A surface rich in charged side chains and exposed backbone is already well served by water. A binder must replace the hydrogen bonds it displaces while covering whatever nonpolar patches it can reach. Here a nanobody faces that problem on FtsZ, a cell division protein from Avibacterium, at a site made of helices, strands and loops. All structures and outcomes are computed predictions, not laboratory measurements.

Target sequence: MNDTLLISVLGIGTYGTKALHMIMDKMQKNDQDDMFITAPNSNEFAFYAIDNDKDVLNSSNAQDSLLLSDELNQESLADQQVEEKLCQMVGDSDFVILVSAVGGNTSSMVIAAVAERLNAMKIPMAAVVVKPFDFEGQKRINNAEIAISKLEKLVTTLKVLNNNEVIAKTDNQPSKQLFAQADSELVEFVLSFSEKHFIA

Starting nanobody: EVQLVESGGGLVQAGGSLRLSCAASGFTFSRSQMYWYRQAPGKQRVVVASISSRDYSLNSNSVKGRFTISRDNAKNTVYLQMNSLKPEDTAVYYCARRVRRGRSFDFHWGQGTQVTVSS

The predicted pose of the binder on its target:
Amino acid sequence: MNDTLLISVLGIGTYGTKALHMIMDKMQKNDQDDMFITAPNSNEFAFYAIDNDKDVLNSSNAQDSLLLSDELNQESLADQQVEEKLCQMVGDSDFVILVSAVGGNTSSMVIAAVAERLNAMKIPMAAVVVKPFDFEGQKRINNAEIAISKLEKLVTTLKVLNNNEVIAKTDNQPSKQLFAQADSELVEFVLSFSEKHFIA
Amino acid sequence: EVQLVESGGGLVQAGGSLRLSCAASGFTFSRSQMYWYRQAPGKQRVVVASISSRDYSLNSNSVKGRFTISRDNAKNTVYLQMNSLKPEDTAVYYCARRVRRGRSFDFHWGQGTQVTVSS
Repeated sequence: MNDTLLISVLGIGTYGTKALHMIMDKMQKNDQDDMFITAPNSNEFAFYAIDNDKDVLNSSNAQDSLLLSDELNQESLADQQVEEKLCQMVGDSDFVILVSAVGGNTSSMVIAAVAERLNAMKIPMAAVVVKPFDFEGQKRINNAEIAISKLEKLVTTLKVLNNNEVIAKTDNQPSKQLFAQADSELVEFVLSFSEKHFIA
Repeated sequence: EVQLVESGGGLVQAGGSLRLSCAASGFTFSRSQMYWYRQAPGKQRVVVASISSRDYSLNSNSVKGRFTISRDNAKNTVYLQMNSLKPEDTAVYYCARRVRRGRSFDFHWGQGTQVTVSS
């Protein structure tokens, strides 16, 4: 437990980019509230956003971003410029955390492609993903299961946040409380990597 | 203090070969991703090749198949083997290491070594 590690967090899609903001906000609050109580040597975080929506990326506080083609397919995701940018962003990382919602075509395809590329780079990684609600339809549920199955083969640790279980436990205002609770679990999972011993 | 010292540049005829070296000190070389950039007169520096601490290498499209980046962690040295050189490869070649500065990035650069390819 002697070396500070660089942990890069990749927010994929609209939800992944929102998650980056939530994580950074929590880090800011922790610095203000109890900086002098905790150990001074924690791991360092870097934040990157990946999306094909330019407006989402432009509103991001990420240190850098990867803008993907509007036409997402195997050819555009395998483009040399995409690989070069990804390597430039995270090639120096000791560990990567992928953050996304799964179920949409864009986020499910992108997170799988990114994970495959990081595996080829031999960069150790974790992922935390949010599953769609059952009421969002079978197509989104199927997309999510495919993405999760691929990630299970590629990442060291996969955290799956299941909105359906949270609904079952919150009867009255499920949309507001549901999102807040899943978001909180996601932030805590990511920030747990600040402890130097988690990677040893 | 971080130092990156390039060597091996020079004048070479088109079709020829050249091997650049970059001796590194002042940081944990074996944990760092290393880069070669080049800059033609009046142009911006552009990446030529990179190699991760895990020996994953990437070349830019313009040099793919002709240049090979490699590293020797025991000697703290990164290399660029340049084959089938073309006049458009004429540039100052820089060894670089990217450094995170809070939420932004910077580079530690070497002084550069001139490569000139005559037709």

Numbering is sequential along each chain and follows no antibody scheme. Each mutant is made from, and compared with, the best design so far, and only improvements are carried forward.

Does binding to the target get worse or better with L58N?

Result: Worse, the prediction says. In the binder's CDR2, Leu58 lies against Glu83, Glu84 and Cys87 of a target helix. The mutant cannot be placed reliably, but a polar amide probably covers this patch less well than leucine.

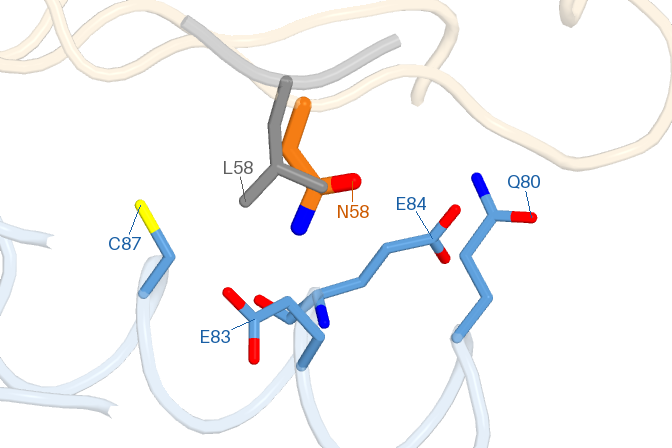
L58N near target Glu83, Glu84 and Cys87, with the old side chain gray, the new one orange and target residues blue. Only one of the repeated predictions is pictured each time, with dashes for its possible hydrogen bonds; the text follows the consensus of the predictions, so the two can differ.

Is binding enhanced by L58G?

Result: No, predicted binding is diminished. Glycine removes the side chain that rests on the same helix, and the binding geometry is again uncertain. Both mutants suggest that this position needs nonpolar bulk.

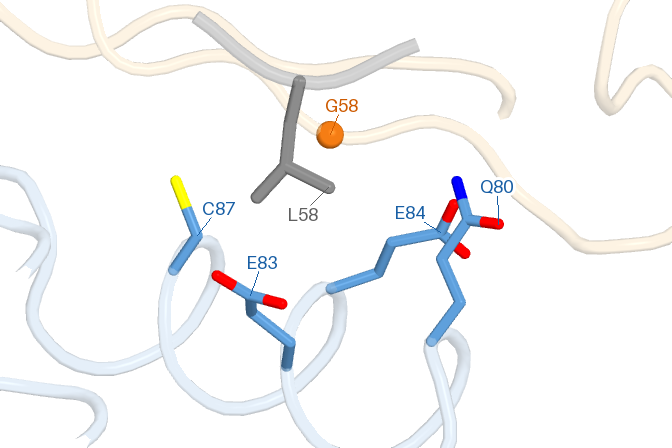
L58G beside target Gln80, Glu83, Glu84 and Cys87.

Does the Y56W mutant bind less well than the best design so far?

Result: Yes, it is predicted to bind far less well. Tyr56 in CDR2 hydrogen-bonds to target Glu83 and leans on Ala120 and Met121. Tryptophan yields no dependable complex, perhaps because it is larger and lacks the hydroxyl.

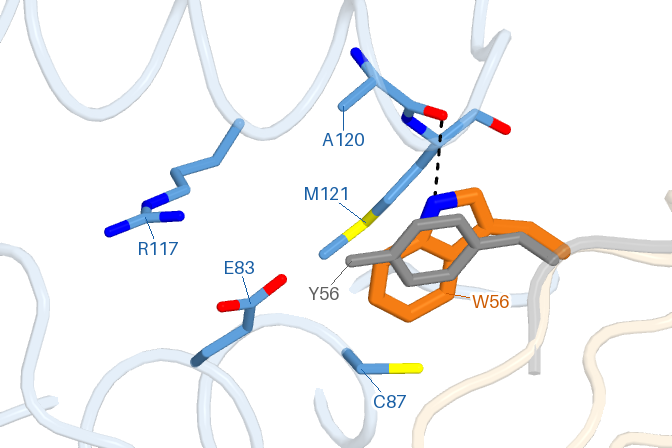
Y56W among target Glu83, Ala120 and Met121.

Is R54H harmful or helpful?

Result: Helpful in the prediction, so it is kept. Arg54 in CDR2 hydrogen-bonds to the target backbone at Ser93 and Lys122 and touches Lys122 and Ile123. Histidine retains all but the Lys122 hydrogen bond. Binder Ser52 now meets target Gly91, binder Ser53 pairs backbones with that glycine, and binder Arg31 bonds to the backbone of target Thr4, although binder Arg103 stops packing against target Gln63. The shorter side chain may let CDR2 settle closer.

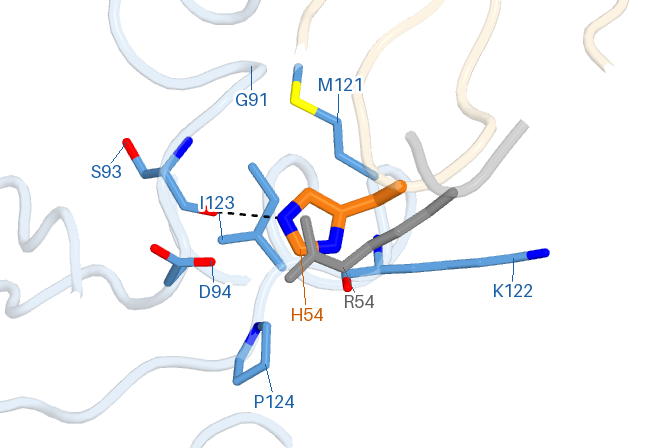
R54H with target Gly91, Ser93, Lys122 and Ile123.

Is N59D tolerated without loss of affinity?

Result: Yes, computed affinity is about unchanged, and Asn59 stays. This CDR2 residue bonds to target Gln80 through its own backbone, which aspartate also does.

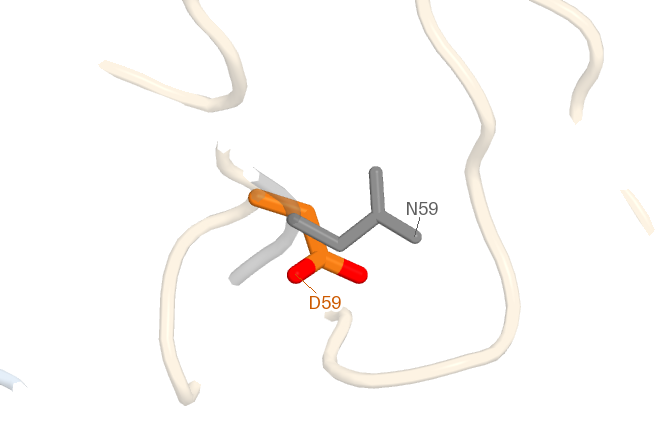
N59D, with no target residue close enough to be drawn.

What is the binding outcome of H54V/R98H?

Result: A large predicted reduction. Beforehand, binder His54 bonds to the backbone of target Ser93, while Arg98 in CDR3 bonds to the backbone of target Gln88 and forms a salt bridge with Asp92. Valine has no polar side chain and histidine is mostly uncharged, so either edit could hurt. The mutant has no trustworthy pose, and the two effects cannot be separated.

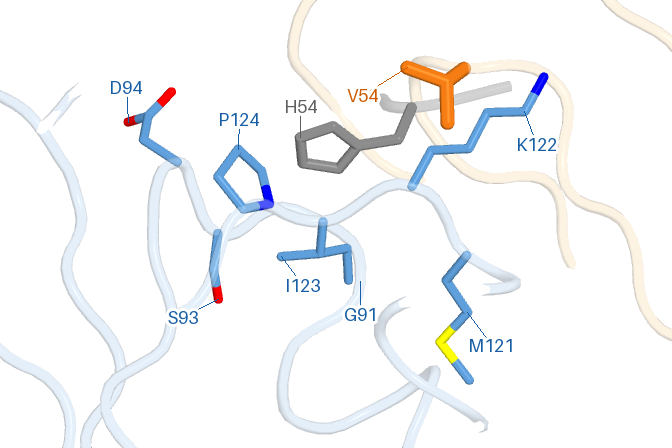
H54V near target Ser93, Lys122 and Ile123.

Does binding get worse or better with S52F/G102L?

Result: Far worse, by prediction. Ser52 in CDR2 sits against target Gly91, and Gly102 in CDR3 only grazes target Gln63. Added bulk may crowd the interface, but the mutant's placement is uncertain and neither edit can be blamed alone.

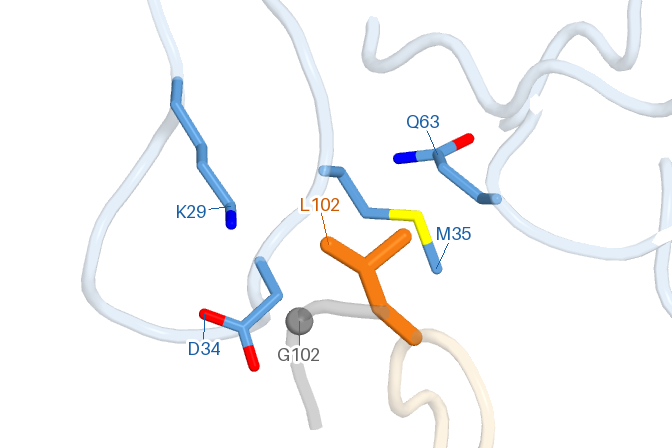
G102L with target Lys29, Asp34, Met35 and Gln63.

Is binding enhanced by G102S?

Result: Yes, modelled binding is enhanced, and the edit is carried forward. Serine keeps the faint contact with target Gln63 and also brushes Asp34. Such light contacts do not explain the gain.

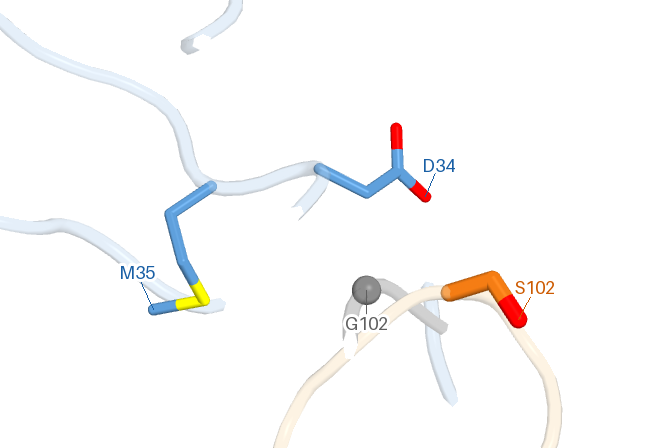
G102S beside target Asp34 and Met35.

Does the R98K mutant bind less well than the best design so far?

Result: No, it is expected to bind better, and it is kept. At this stage binder Arg98 hydrogen-bonds to target Tyr48 and the backbone of Gln88 and Met89. Lysine gives up Tyr48, keeps the backbone bonds and forms a salt bridge against target Asp92. Gln33 in the binder's CDR1 also gains bonds to the target backbone at Gly91 and Asp92. Lysine's compact charged tip may fit better here.

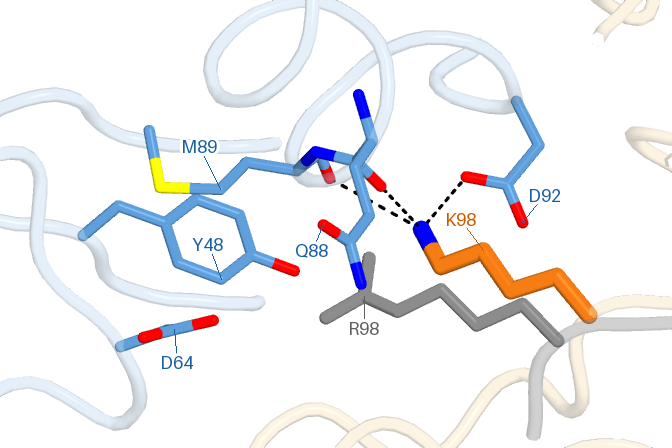
R98K among target Tyr48, Gln88, Met89 and Asp92.

Is H54I harmful or helpful?

Result: Very harmful, according to the prediction. Isoleucine touches target Lys122 but cannot make histidine's bonds to the backbone of Ser93 and Lys122. Binder Ser53 also loses its bonds to target Gly91, and binder Tyr56 shifts its packing from target Glu83 to Cys87. A polar side chain here seems to anchor the surrounding loop.

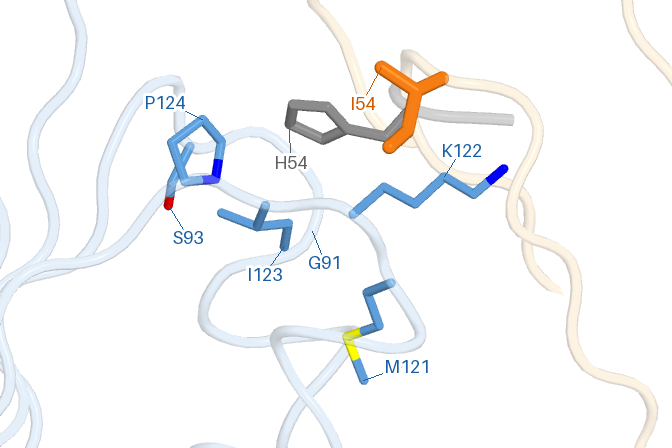
H54I with target Gly91, Ser93, Lys122 and Ile123.

Is S53Y/L58M tolerated without loss of affinity?

Result: No, much predicted affinity is lost. Binder Tyr53 keeps the backbone pairing with target Gly91 and reaches Asp92, Ser93 and Asp94, hydrogen-bonding to the last, but serine's side-chain bond to Gly91 disappears. Binder Met58 covers the same residues as leucine. Nearby, binder His54 loses its bond to target Lys122, and binder Tyr56 its packing against target Glu83. The new ring may displace the loop, though neither edit is tested alone.

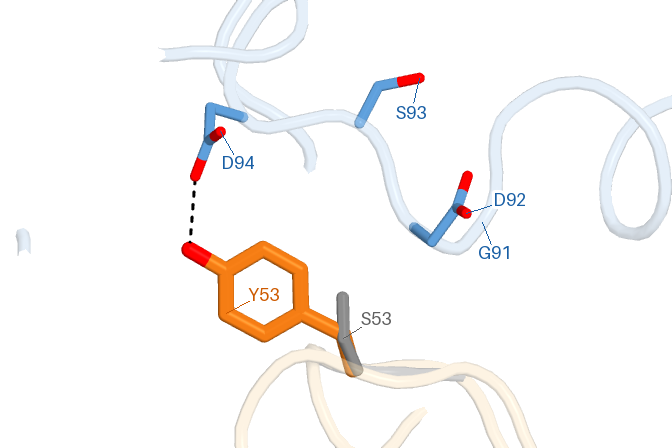
S53Y alongside target Gly91, Asp92, Ser93 and Asp94.

What is the binding outcome of F105Y?

Result: No meaningful shift is predicted, so Phe105 stays. This CDR3 ring only skims target Gln88, whereas tyrosine rests on it and hydrogen-bonds to target Lys85. The new bond may merely repay the cost of displacing water.

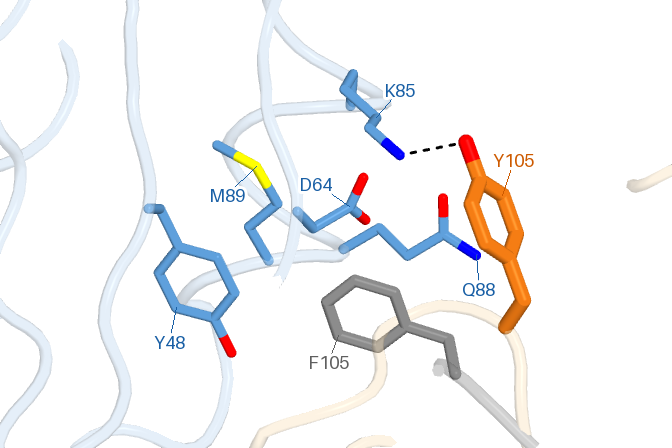
F105Y near target Lys85 and Gln88.

Does binding get worse or better with H54R?

Result: Worse, as modelled. Restored arginine bonds to the backbone of target Ser93 but lacks histidine's bond to Lys122. Binder Gln33 also loses its hold on target Gly91 and Asp92, and a new salt bridge from binder Arg101 to target Glu44 apparently does not compensate. Histidine is thus preferred in both backgrounds tested.

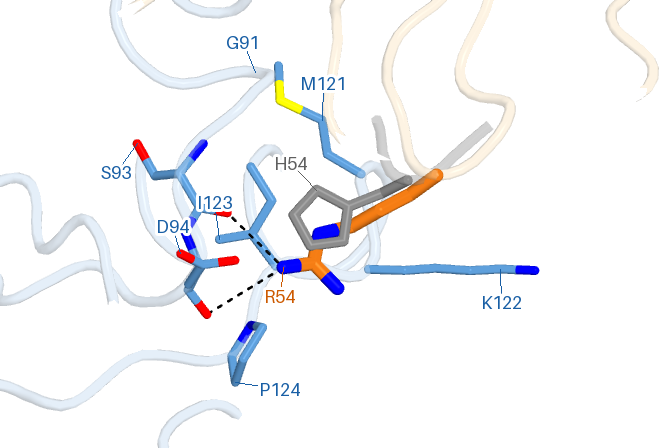
H54R beside target Ser93, Lys122 and Ile123.

Is binding enhanced by R100F?

Result: No, computed binding is greatly diminished. Arg100 in CDR3 touches target Leu6. Phenylalanine extends that contact to target Glu44, Phe45 and Ala46, and the backbone of binder Arg101 gains a bond to target Gln63. These contacts do not explain the loss, though removing a positive charge near an acidic surface might.

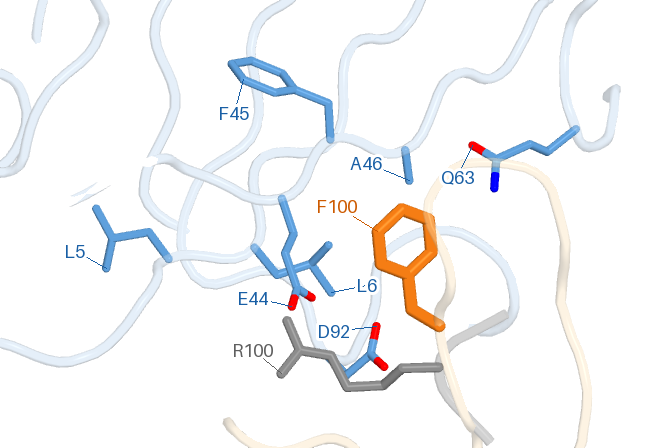
R100F among target Leu6, Glu44, Phe45 and Ala46.

Does the S52P mutant bind less well than the best design so far?

Result: Yes, far less well in the prediction. Binder Ser52 lies against target Gly91, and with proline no convincing complex emerges. Proline restricts the backbone and removes its amide hydrogen, which may distort CDR2.

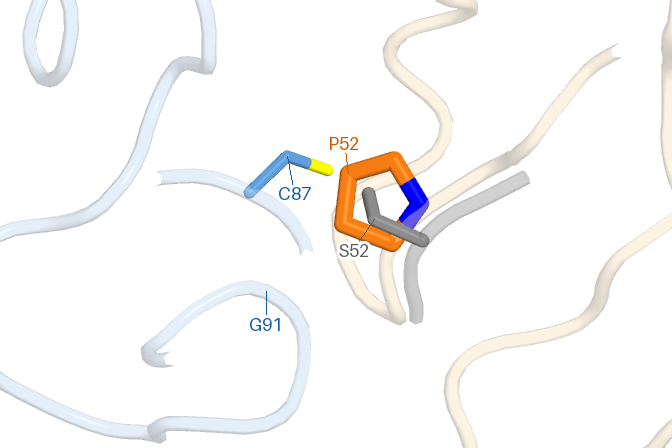
S52P near target Cys87 and Gly91.

Is R31K/S104G harmful or helpful?

Result: Helpful, as computed, and both edits are kept. In CDR1, Lys31 retains arginine's bond to the backbone of target Thr4 but loses the salt bridge with Asp94. In CDR3, Ser104 has no lasting contact, whereas glycine pairs backbones with target Gln63. Binder Arg100 gains bonds to target Tyr48 and the Met89 backbone, and binder Ser53 meets target Asp92. Binder Gln33 loses its bonds to target Gly91 and Asp92, and binder Tyr56 its packing against target Glu83. Glycine's flexibility may help CDR3 settle, but neither edit can take sole credit.

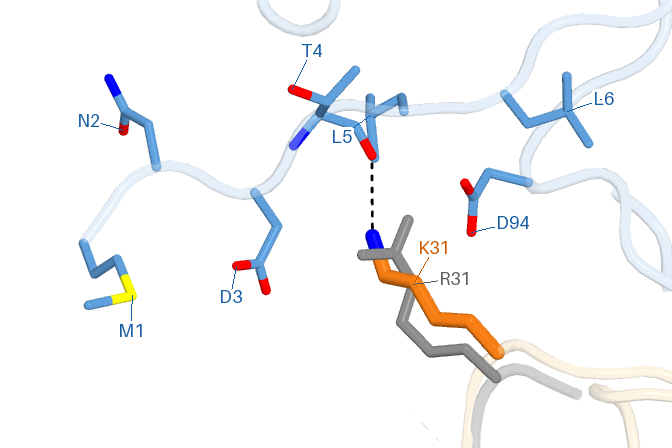
R31K with target Thr4 and Asp94.

The best design overall is R31K/R54H/R98K/G102S/S104G, which has a confidently modelled interface and is predicted to bind far better than the start.

Final sequence: EVQLVESGGGLVQAGGSLRLSCAASGFTFSKSQMYWYRQAPGKQRVVVASISSHDYSLNSNSVKGRFTISRDNAKNTVYLQMNSLKPEDTAVYYCARKVRRSRGFDFHWGQGTQVTVSS

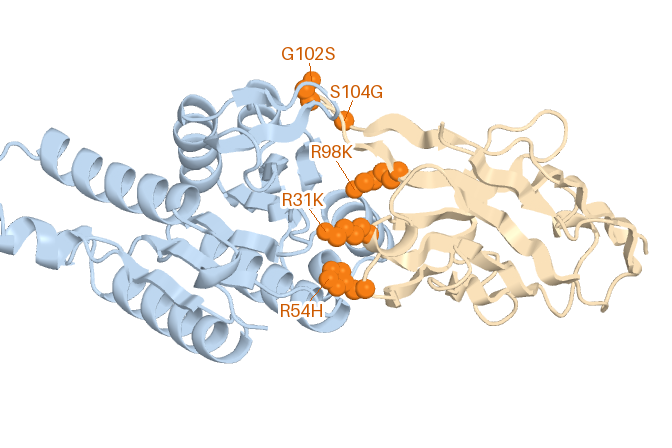
The whole final complex, with the target pale blue, the binder pale orange and side chains that differ from the start as orange spheres.

The predictions favor a binder whose CDR2 lies close along the target backbone at Gly91, Ser93 and Lys122, using small serines at positions 52 and 53 and histidine at 54. Beside these, binder Tyr56 offers a ring to target Ala120 and Met121 and a hydroxyl to Glu83, while nonpolar Leu58 of the binder covers the target helix around Cys87.

In CDR3 they favor positive charge near target Asp92, which forms salt bridges with both Lys98 and Arg100 of the final binder. Serine is preferred at 102, and glycine at 104 is favored together with lysine at 31.

They disfavor proline at 52, isoleucine or arginine at 54, tryptophan at 56, asparagine or glycine at 58 and phenylalanine at 100, as well as the paired edits that put aromatic rings at 52 or 53. Touching more of this target does not by itself improve predicted binding. Compact side chains that satisfy its backbone and complement its charge appear to matter more.